# Fitting a minibinder to ADAMTS-like protein 3

This site on ADAMTS-like protein 3 posed a problem of mixed chemistry. Aromatic and aliphatic side chains lay among charged groups and exposed backbone, so a binder had to cover greasy surface without leaving polar atoms buried and unpaired.

Target sequence: ASRMTGSDEHGDSGWDAWGTWSDCSRTCGGGASYSLRRCLNGGNCEGKNIRYRTCSNMDCPVESGDFRAQQCSAHNDIRYQGMVYEWIPVPYEPSAACALRCQARGRSLTVELAPKVLDGTRCRADALDMCISGVCQVRY

Starting minibinder, 85 residues: NEEIELDGNKELTDEELVDLLKQMAMYSLIKRKEKGESLKAAEKIAKENYQFAKENGVDEKDLKELKEYIKKHISSESLEKFLDQ

Folding the sequences together gives this model.
């Protein structure tokens, strides 16, 4: 794009230029990336200070379905009620597809480790739809 | 790549911005596991996210939430010194 820092020509919006796009949430299999901008007009800007895009849309040769599993296992070294566990994802539940629900391996302990999976997590393993802000979004 | 449209046209709230920055910290941790990236990359991004929130005037309650989240997920003496200064 031709966006530049500082004042621009279209309506004195007050926004700084959009920042660089973040790294994609995944290296394959579809993910999300975002870009931020700052309001330079004392908070008196219209529009959003964030935008998203899809990224890394090629298939994963080593993808075991498991960006959700990676999110569960990222909690393995964090104490839950004084103990550490090996966390694995629970089976798909339609009403909680975008919550991070994980089970302790070898136990009958299931916990919602986060209220939302990371943006770009597939709603279910066999679908292209992805979670954005905890809501399953249709992808085309 | 395709932009994903979001409903509404308002700036993110402090709470929403902090939620996004927590995600950035977790992305960094996931990438470390997936690609063998060092903890230093995750620390750098976490420091930048915290500084960004402060510079954007996020209130103290939400800044404290972000700080505690980062400390919980990224165990680093250097990072804790940065956050607690």
């Amino acid at each position: 794009a031709s966006r530049m820092t500082g004042s621009d020509e279209h309506g004195d919006s007050g926004w700084d230029a959009w920042g660089t796009w973040s790294d994609c949430s995944r290296t394959c299999g579809g993910g999300a990336s975002y870009s931020l901008r700052r309001c330079l007009n004392g908070g008196n800007c219209e529009g959003k200070n964030i935008r998203y895009r899809t990224c890394s849309n090629m298939d994963c040769p080593v993808e075991s379905g498991d960006f959700r599993a990676q999110q569960c296992s990222a909690h393995n070294d964090i104490r839950y009620q004084g103990m550490v566990y090996e966390w694995i994802p629970v089976p798909y539940e339609p009403s909680a597809a975008c919550a991070l629900r994980c089970q302790a391996r070898g136990r009958s302990l299931t916990v919602e480790l986060a209220p939302k999976v990371l943006d770009g997590t597939r709603c279910r393993a066999d679908a292209l739809d992805m979670c954005i802000s905890g809501v399953c979004q249709v992808r085309y | 790549n395709e932009e994903i449209e979001l409903d509404g046209n308002k700036e993110l709230t402090d709470e929403e911005l902090v939620d996004l920055l927590k995600q950035m910290a977790m992305y960094s941790l996931i990438k470390r596991k997936e690609k063998g990236e060092s903890l230093k990359a995750a620390e750098k991004i976490a420091k930048e996210n915290y500084q960004f929130a402060k510079e954007n005037g996020v209130d103290e309650k939400d800044l404290k939430e972000l700080k505690e989240y980062i400390k919980k997920h990224i165990s680093s003496e250097s990072l804790e010194k940065f956050l607690d200064q």

All structures and binding effects here were computed, and none was measured. Each design was made from the baseline, the best design up to that point, and compared with it.

## The N-terminal loop and helix 1

The first design carried N1G/E11D/Y27K/E34S. Binder Asn1 had rested on target Thr54, and Tyr27 on target Ser25, Phe67 and Leu118, while Glu11 and Glu34 made only glancing contacts. The set was predicted to be harmful. No reliable bound arrangement emerged, so the contacts could not explain why.

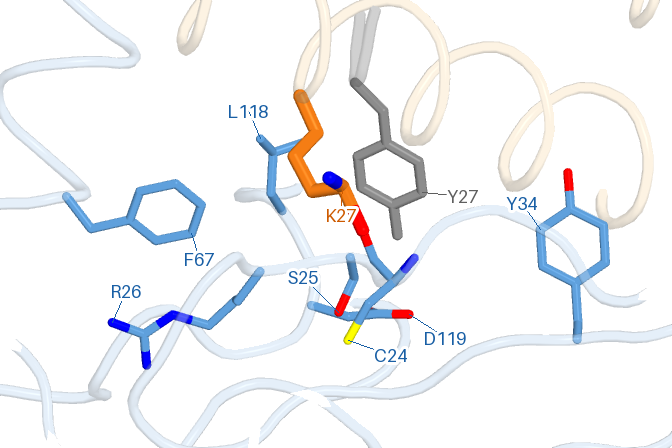
Y27K near target Ser25, Phe67 and Leu118, with the old side chain gray, the new one orange and target residues blue. Throughout, dashed lines are the polar contacts of just the one model drawn; the description keeps to bonds found in a majority of the models.

L20E/F52E put acids where binder Leu20 had met target Tyr34 and Ile50, and where Phe52, in helix 2, had covered target Leu36 and Arg38. This too was predicted to be harmful. Glu20 gained hydrogen bonds and a salt bridge to target Lys116 but sat near target Asp119, and Glu52 only grazed the surface. Repulsion and lost hydrophobic cover probably outweighed the new bonds.

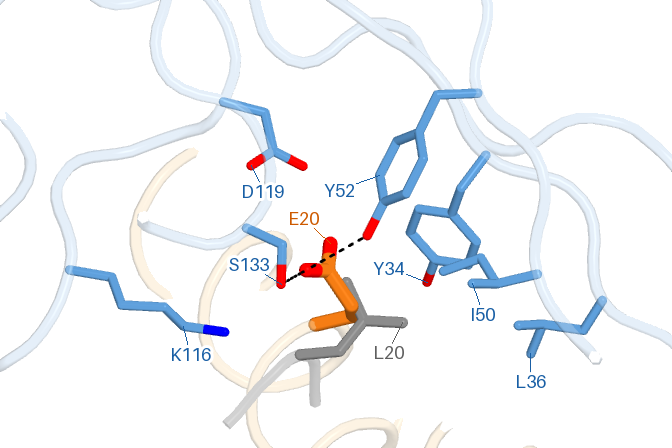
L20E among target Tyr34, Ile50, Lys116 and Asp119.

In D7F/Y27S/N56Q/H73F, binder Tyr27 was replaced along with His73, which lay against target Ile78 from helix 3. Asp7 and Asn56 had only brushed target Lys48 and Arg38, respectively. The combination was predicted to be very helpful and became the baseline. Ser27 hydrogen-bonded to the backbone of target Ser25, Phe73 covered target His75 and Ile78, and binder Met26 and Lys31 gained contacts. A smaller residue at 27 may have let helix 1 settle, though no replacement was isolated.

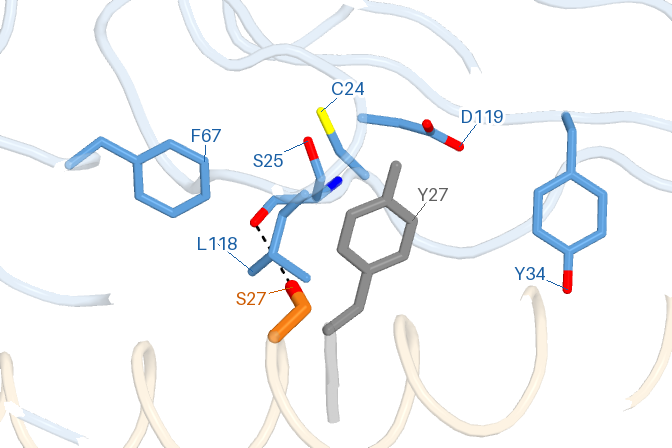
Y27S beside target Ser25, Phe67 and Leu118.

K10M/M24I/S27Y restored the tyrosine in place of the serine bonded to target Ser25. Binder Met24 had touched target Tyr34, and Lys10 had skirted the target's Gly47 loop. The predicted effect was harmful. Ile24 kept its partner and Tyr27 reached target Phe67, but the serine's bond vanished and binder Lys31 lost target Cys24 and Thr27. That fitted the idea of bulk at 27 displacing the helix.

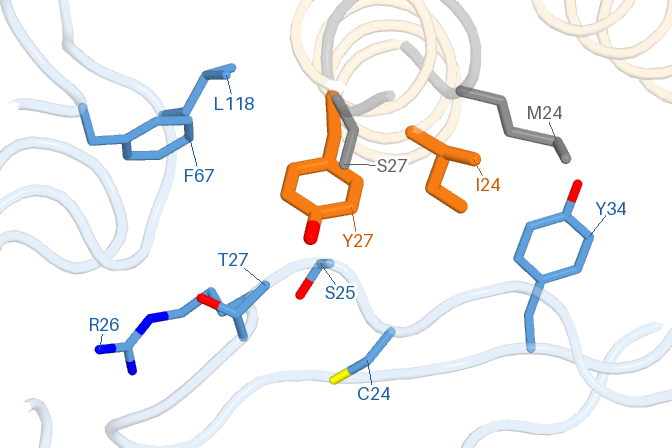
S27Y and M24I with target Ser25, Tyr34 and Phe67.

## The target's strand edge and its neighbors

E2D/E3S shortened binder Glu2, which paired with target Thr54 backbone to backbone, and Glu3, which leaned on target Arg51. Together they were predicted to be harmful. Ser3 touched target Arg53, but Asp2 lost the pairing and binder Asn1 and Ile4 shed contacts, suggesting that the terminus had frayed from the strand.

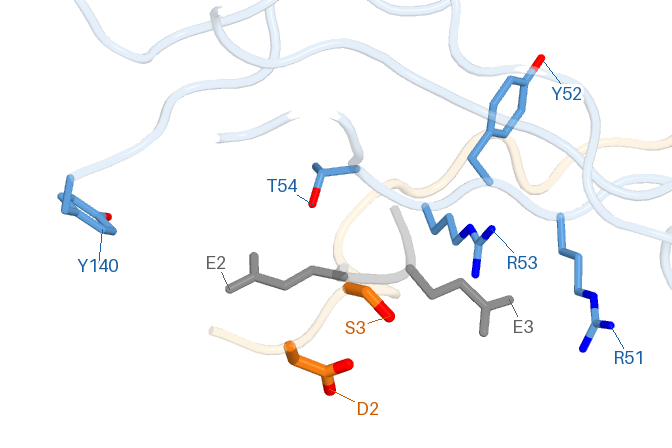
E2D and E3S along target Arg51, Tyr52, Arg53 and Thr54.

Next came I4F/L6P/I30V. Binder Ile4 had sat among target Tyr52, Arg53, Thr54, Met130 and Ile132; Leu6 had touched target Tyr52 and bonded through its backbone to target Lys48; and Ile30 had met the target helix around Gln70. Predicted to be helpful, all three were carried forward. Phe4 kept the backbone bond to target Tyr52, Pro6 added target Ile132 and Gln137, and Val30 reached target Leu118. Binder Glu5 also gained a salt bridge to target Lys48. Proline may have stiffened the loop in a useful shape, but the credit belonged to the set.

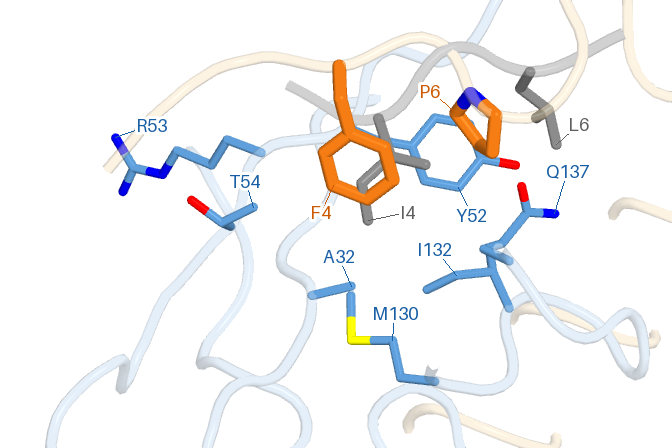
I4F and L6P against target Tyr52, Ile132 and Gln137.

E11M/Q23N changed binder Glu11, which lay on target Asn49, and Gln23, which touched target Leu118 and hydrogen-bonded to target Asp119. The pair was predicted to be helpful and joined the baseline. Met11 extended to target Trp15 and Cys45, while Asn23 kept the old bonds and added one to target Tyr34. Either the nonpolar burial or the richer polar network could have been responsible, despite the loss of binder Ser27's hydrogen bond.

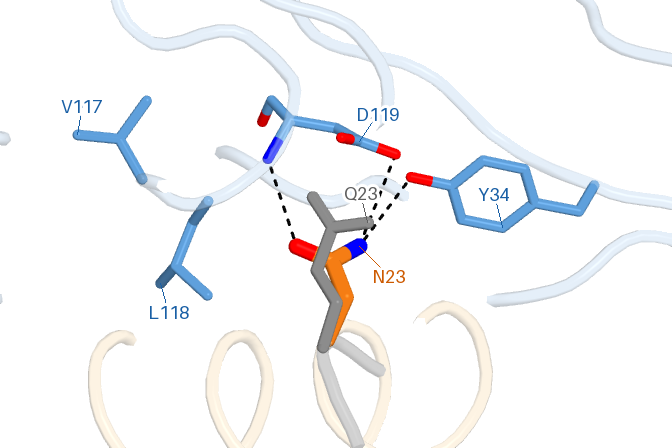
Q23N beside target Tyr34, Leu118 and Asp119.

By now binder Phe7 had settled on target Tyr52, Ile132, Ser133 and Val135. F7W/K10D/F52T replaced it, the loosely engaged Lys10, and Phe52 over target Leu36 and Arg38. This design was predicted to be very harmful. Trp7 left the patch for target Gln137, binder Pro6 lost contacts, and Asp10 and Thr52 scarcely reached the target. Uncovering hydrophobic surface at both sites was the likely cost.

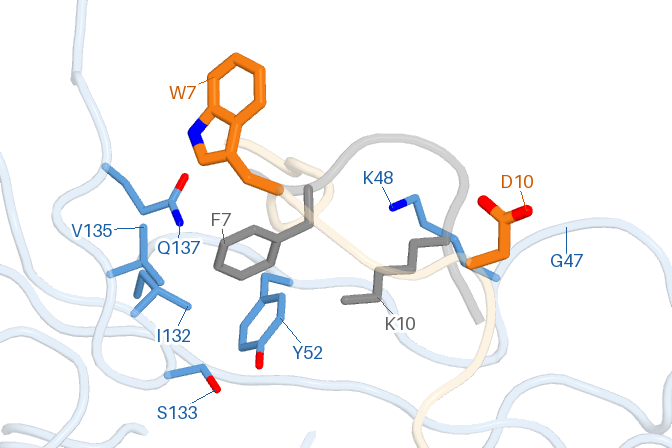
F7W and K10D with target Lys48, Tyr52, Ile132 and Gln137.

F4Y/M11L/N23I/S27Q altered binder Phe4 by target Met130 and Ile132, Met11 by target Trp15 and Cys45, Asn23 at target Tyr34 and Asp119, and Ser27 on target Ser25. A strongly harmful effect was predicted. Tyr4 traded those nonpolar partners for target Tyr140, Leu11 lost target Cys45, and Ile23 made no hydrogen bonds. Gln27 bonded to the backbone of target Asp119, apparently too little compensation.

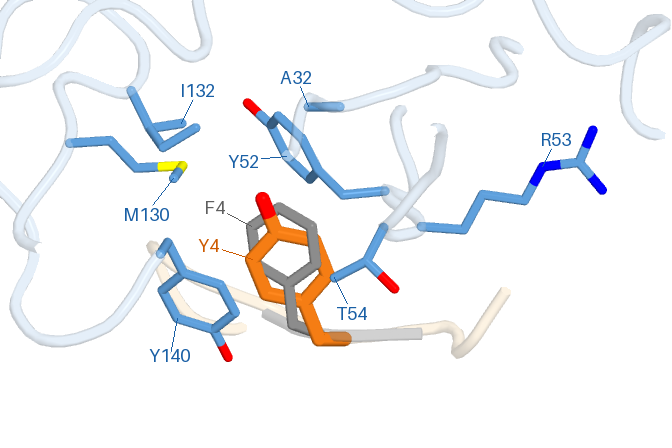
F4Y among target Tyr52, Met130, Ile132 and Tyr140.

## The sheet face and flanking loops

In E5L/L20I/K31M, binder Glu5 had formed the salt bridge to target Lys48, Leu20 had spanned target Tyr34, Leu36 and Ile50, and Lys31 had bonded to the backbone of target Cys24. The replacements were predicted to be harmful. Leu5 and Met31 still touched the target but could not make those polar links, and Ile20 retained only target Ile50, perhaps because its branching fitted the sheet less well.

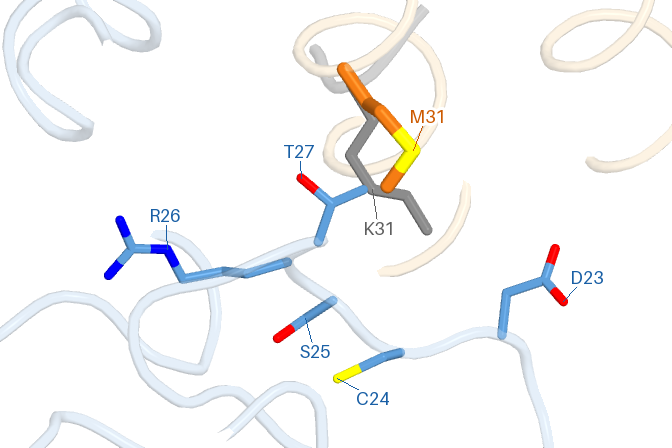
K31M near target Cys24, Arg26 and Thr27.

F4S/L20V/R32D/F52I shrank binder Phe4, Leu20 and Phe52, all seated on the target's strands, and reversed the charge of Arg32, which had paired with target Asp23. The result was predicted to be very harmful. Ser4 and Ile52 made only faint contact, Val20 lost target Leu36, Asp32 disengaged, and binder Glu2 lost its backbone pairing. The damage was probably shared among these sites.

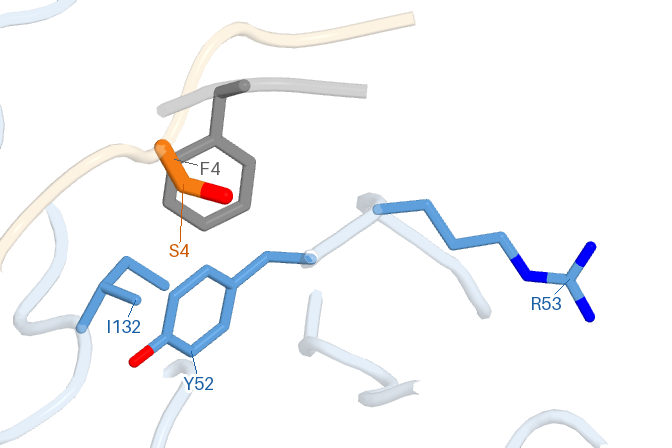
F4S near target Tyr52, Arg53 and Ile132, with the old binder laid onto the new pose.

N9W/D19W/L21V/E34S involved mostly polar contacts: binder Asn9 with the backbone of target Lys48, Asp19 with target Lys116, and Glu34 with target Gln70. Leu21 had merely brushed target Leu36. This set was also predicted to be very harmful. The tryptophans lay against the lysines without the former hydrogen bond or salt bridge, Val21 and Ser34 had no lasting partners, and binder Met11 lost target Cys45. The missing charge pair and added bulk were plausible causes.

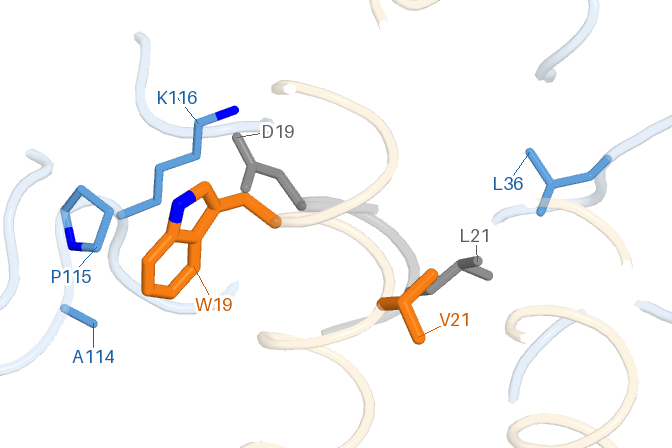
D19W and L21V with target Leu36 and Lys116.

P6W/N9K/Q56Y replaced binder Pro6 on target Tyr52, Ile132 and Gln137, Asn9 at target Gly47 and Lys48, and Gln56 against target Arg38. Again the prediction was very harmful. Trp6 lost target Gln137 and Lys9 lost the hydrogen bond. Tyr56 bonded to target Asn49, but binder Glu55 gave up its salt bridge to target Arg38. A looser loop and that broken pair may both have mattered.

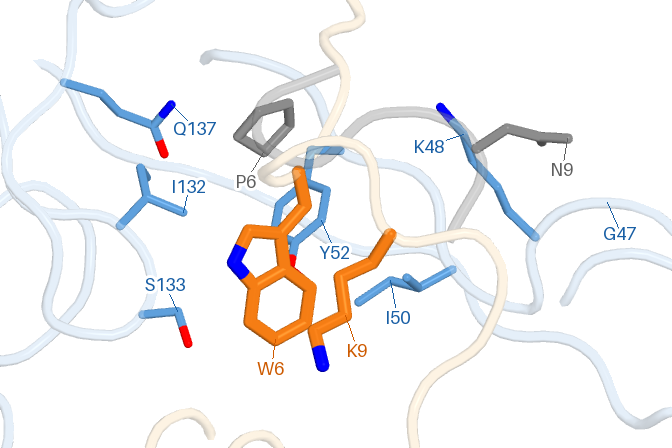
P6W and N9K near target Lys48, Tyr52, Ile132 and Gln137.

## The target's helix and the Tyr52 patch

P6M/V30A/E55D/F73Y changed the same proline, together with binder Val30 on target Gln70 and Leu118, Glu55 paired with target Arg38, and Phe73 on target His75 and Ile78. It was predicted to be strongly harmful. Met6 kept proline's partners, yet neighboring Phe7 lost most of its patch, hinting that proline had positioned it. Ala30 hardly reached the target, Asp55 lacked the salt bridge and Tyr73 came away, so no single cause stood out.

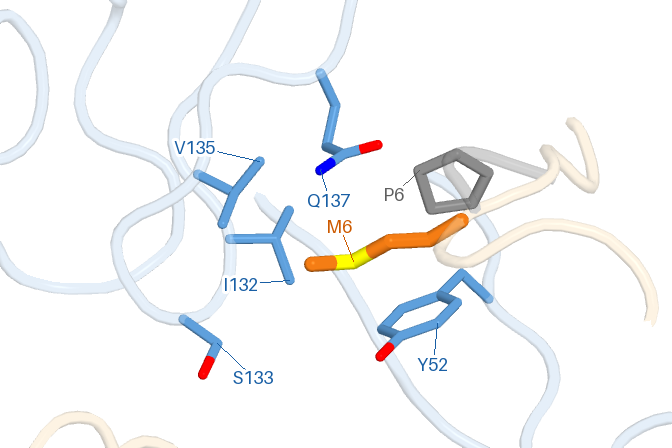
P6M against target Tyr52, Ile132, Val135 and Gln137.

N9G/E34A trimmed the binder side chains that hydrogen-bonded to target Lys48 and Gln70. The change was predicted to be harmless, essentially neutral, and the baseline stayed. Both bonds disappeared, although Ala34 still touched target Gln70. They were probably worth little, as is common where water competes for the same groups.

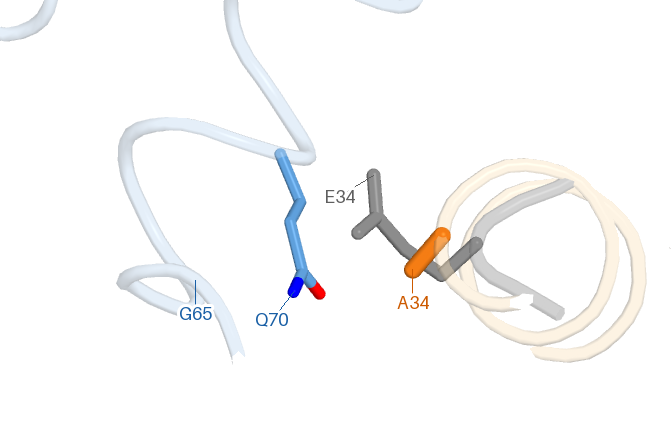
E34A beside target Gly65 and Gln70.

In E2M/M11I/N23V, binder Glu2 had paired with target Thr54, Met11 had touched target Trp15, Cys45 and Asn49, and Asn23 had linked target Tyr34 and Asp119. The trio was predicted to be very harmful. Met2 preserved the backbone pairing, but Ile11 slid off target Cys45 and Val23 touched only target Leu118. As with Ile23, leaving the target's polar groups unpartnered was a likely penalty.

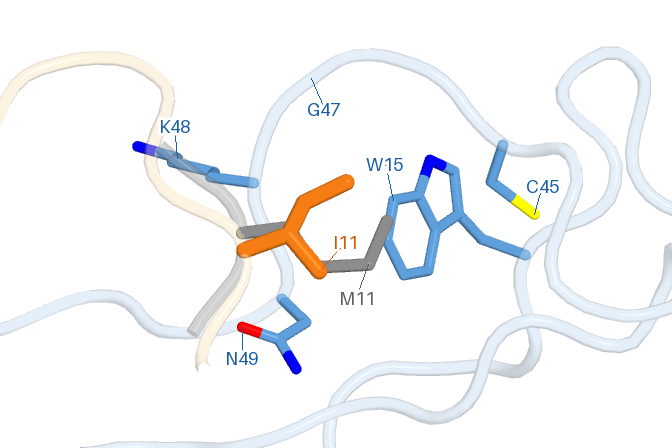
M11I among target Trp15, Cys45 and Asn49.

F7M/E34K/Q56R replaced binder Phe7 on the target's Tyr52 patch, Glu34 at target Gln70, and Gln56 at target Arg38. Its predicted effect was very harmful. Lys34 stayed in contact, but Met7 and Arg56 only skimmed the surface, and binder Phe52 lost its contact and Glu55 its salt bridge with target Arg38. The missing ring and repulsion between arginines probably contributed.

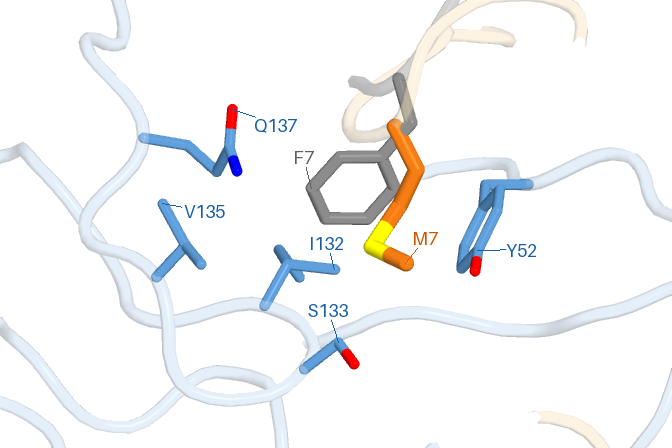
F7M near target Tyr52, Ile132, Ser133 and Val135.

## The whole interface

The best design combined D7F/Y27S/N56Q/H73F, I4F/L6P/I30V and E11M/Q23N. It was predicted to bind far better than the start, with a confidently modelled interface.

Final sequence: NEEFEPFGNKMLTDEELVDLLKNMAMSSLVKRKEKGESLKAAEKIAKENYQFAKEQGVDEKDLKELKEYIKKFISSESLEKFLDQ

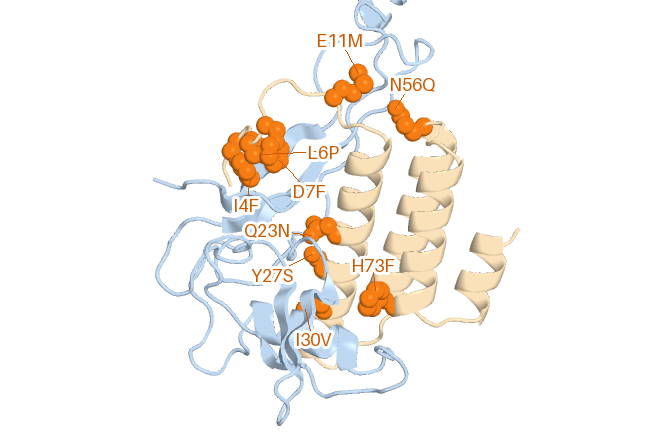
The final complex, with the target pale blue, the binder pale orange and side chains that differ from the start as orange spheres.

Because replacements always came in groups, the preferences at single positions remained inferences. The predictions favored a binder loop paired through residues 2 and 4 with the backbone of target Thr54 and Tyr52. Binder Phe4, Pro6 and Phe7 covered the patch around target Tyr52 and Ile132, and the long, unbranched Met11 reached target Trp15 and Cys45.

On the binder's helices, they favored hydrophobic Leu20 and Phe52 over the target's sheet, Phe73 against target His75 and Ile78, a small residue at 27, and hydrogen-bonding Asn23 beside target Tyr34 and Asp119. Binder Asp19, Arg32 and Glu55 complemented target Lys116, Asp23 and Arg38, respectively, whereas the hydrogen bonds from binder positions 9 and 34 appeared dispensable.

The predictions disfavored designs that shortened binder residues 2 and 3, replaced Pro6 or the interface phenylalanines, put bulk at 27, made 23 nonpolar, or brought like charges up to target Asp119 or Arg38.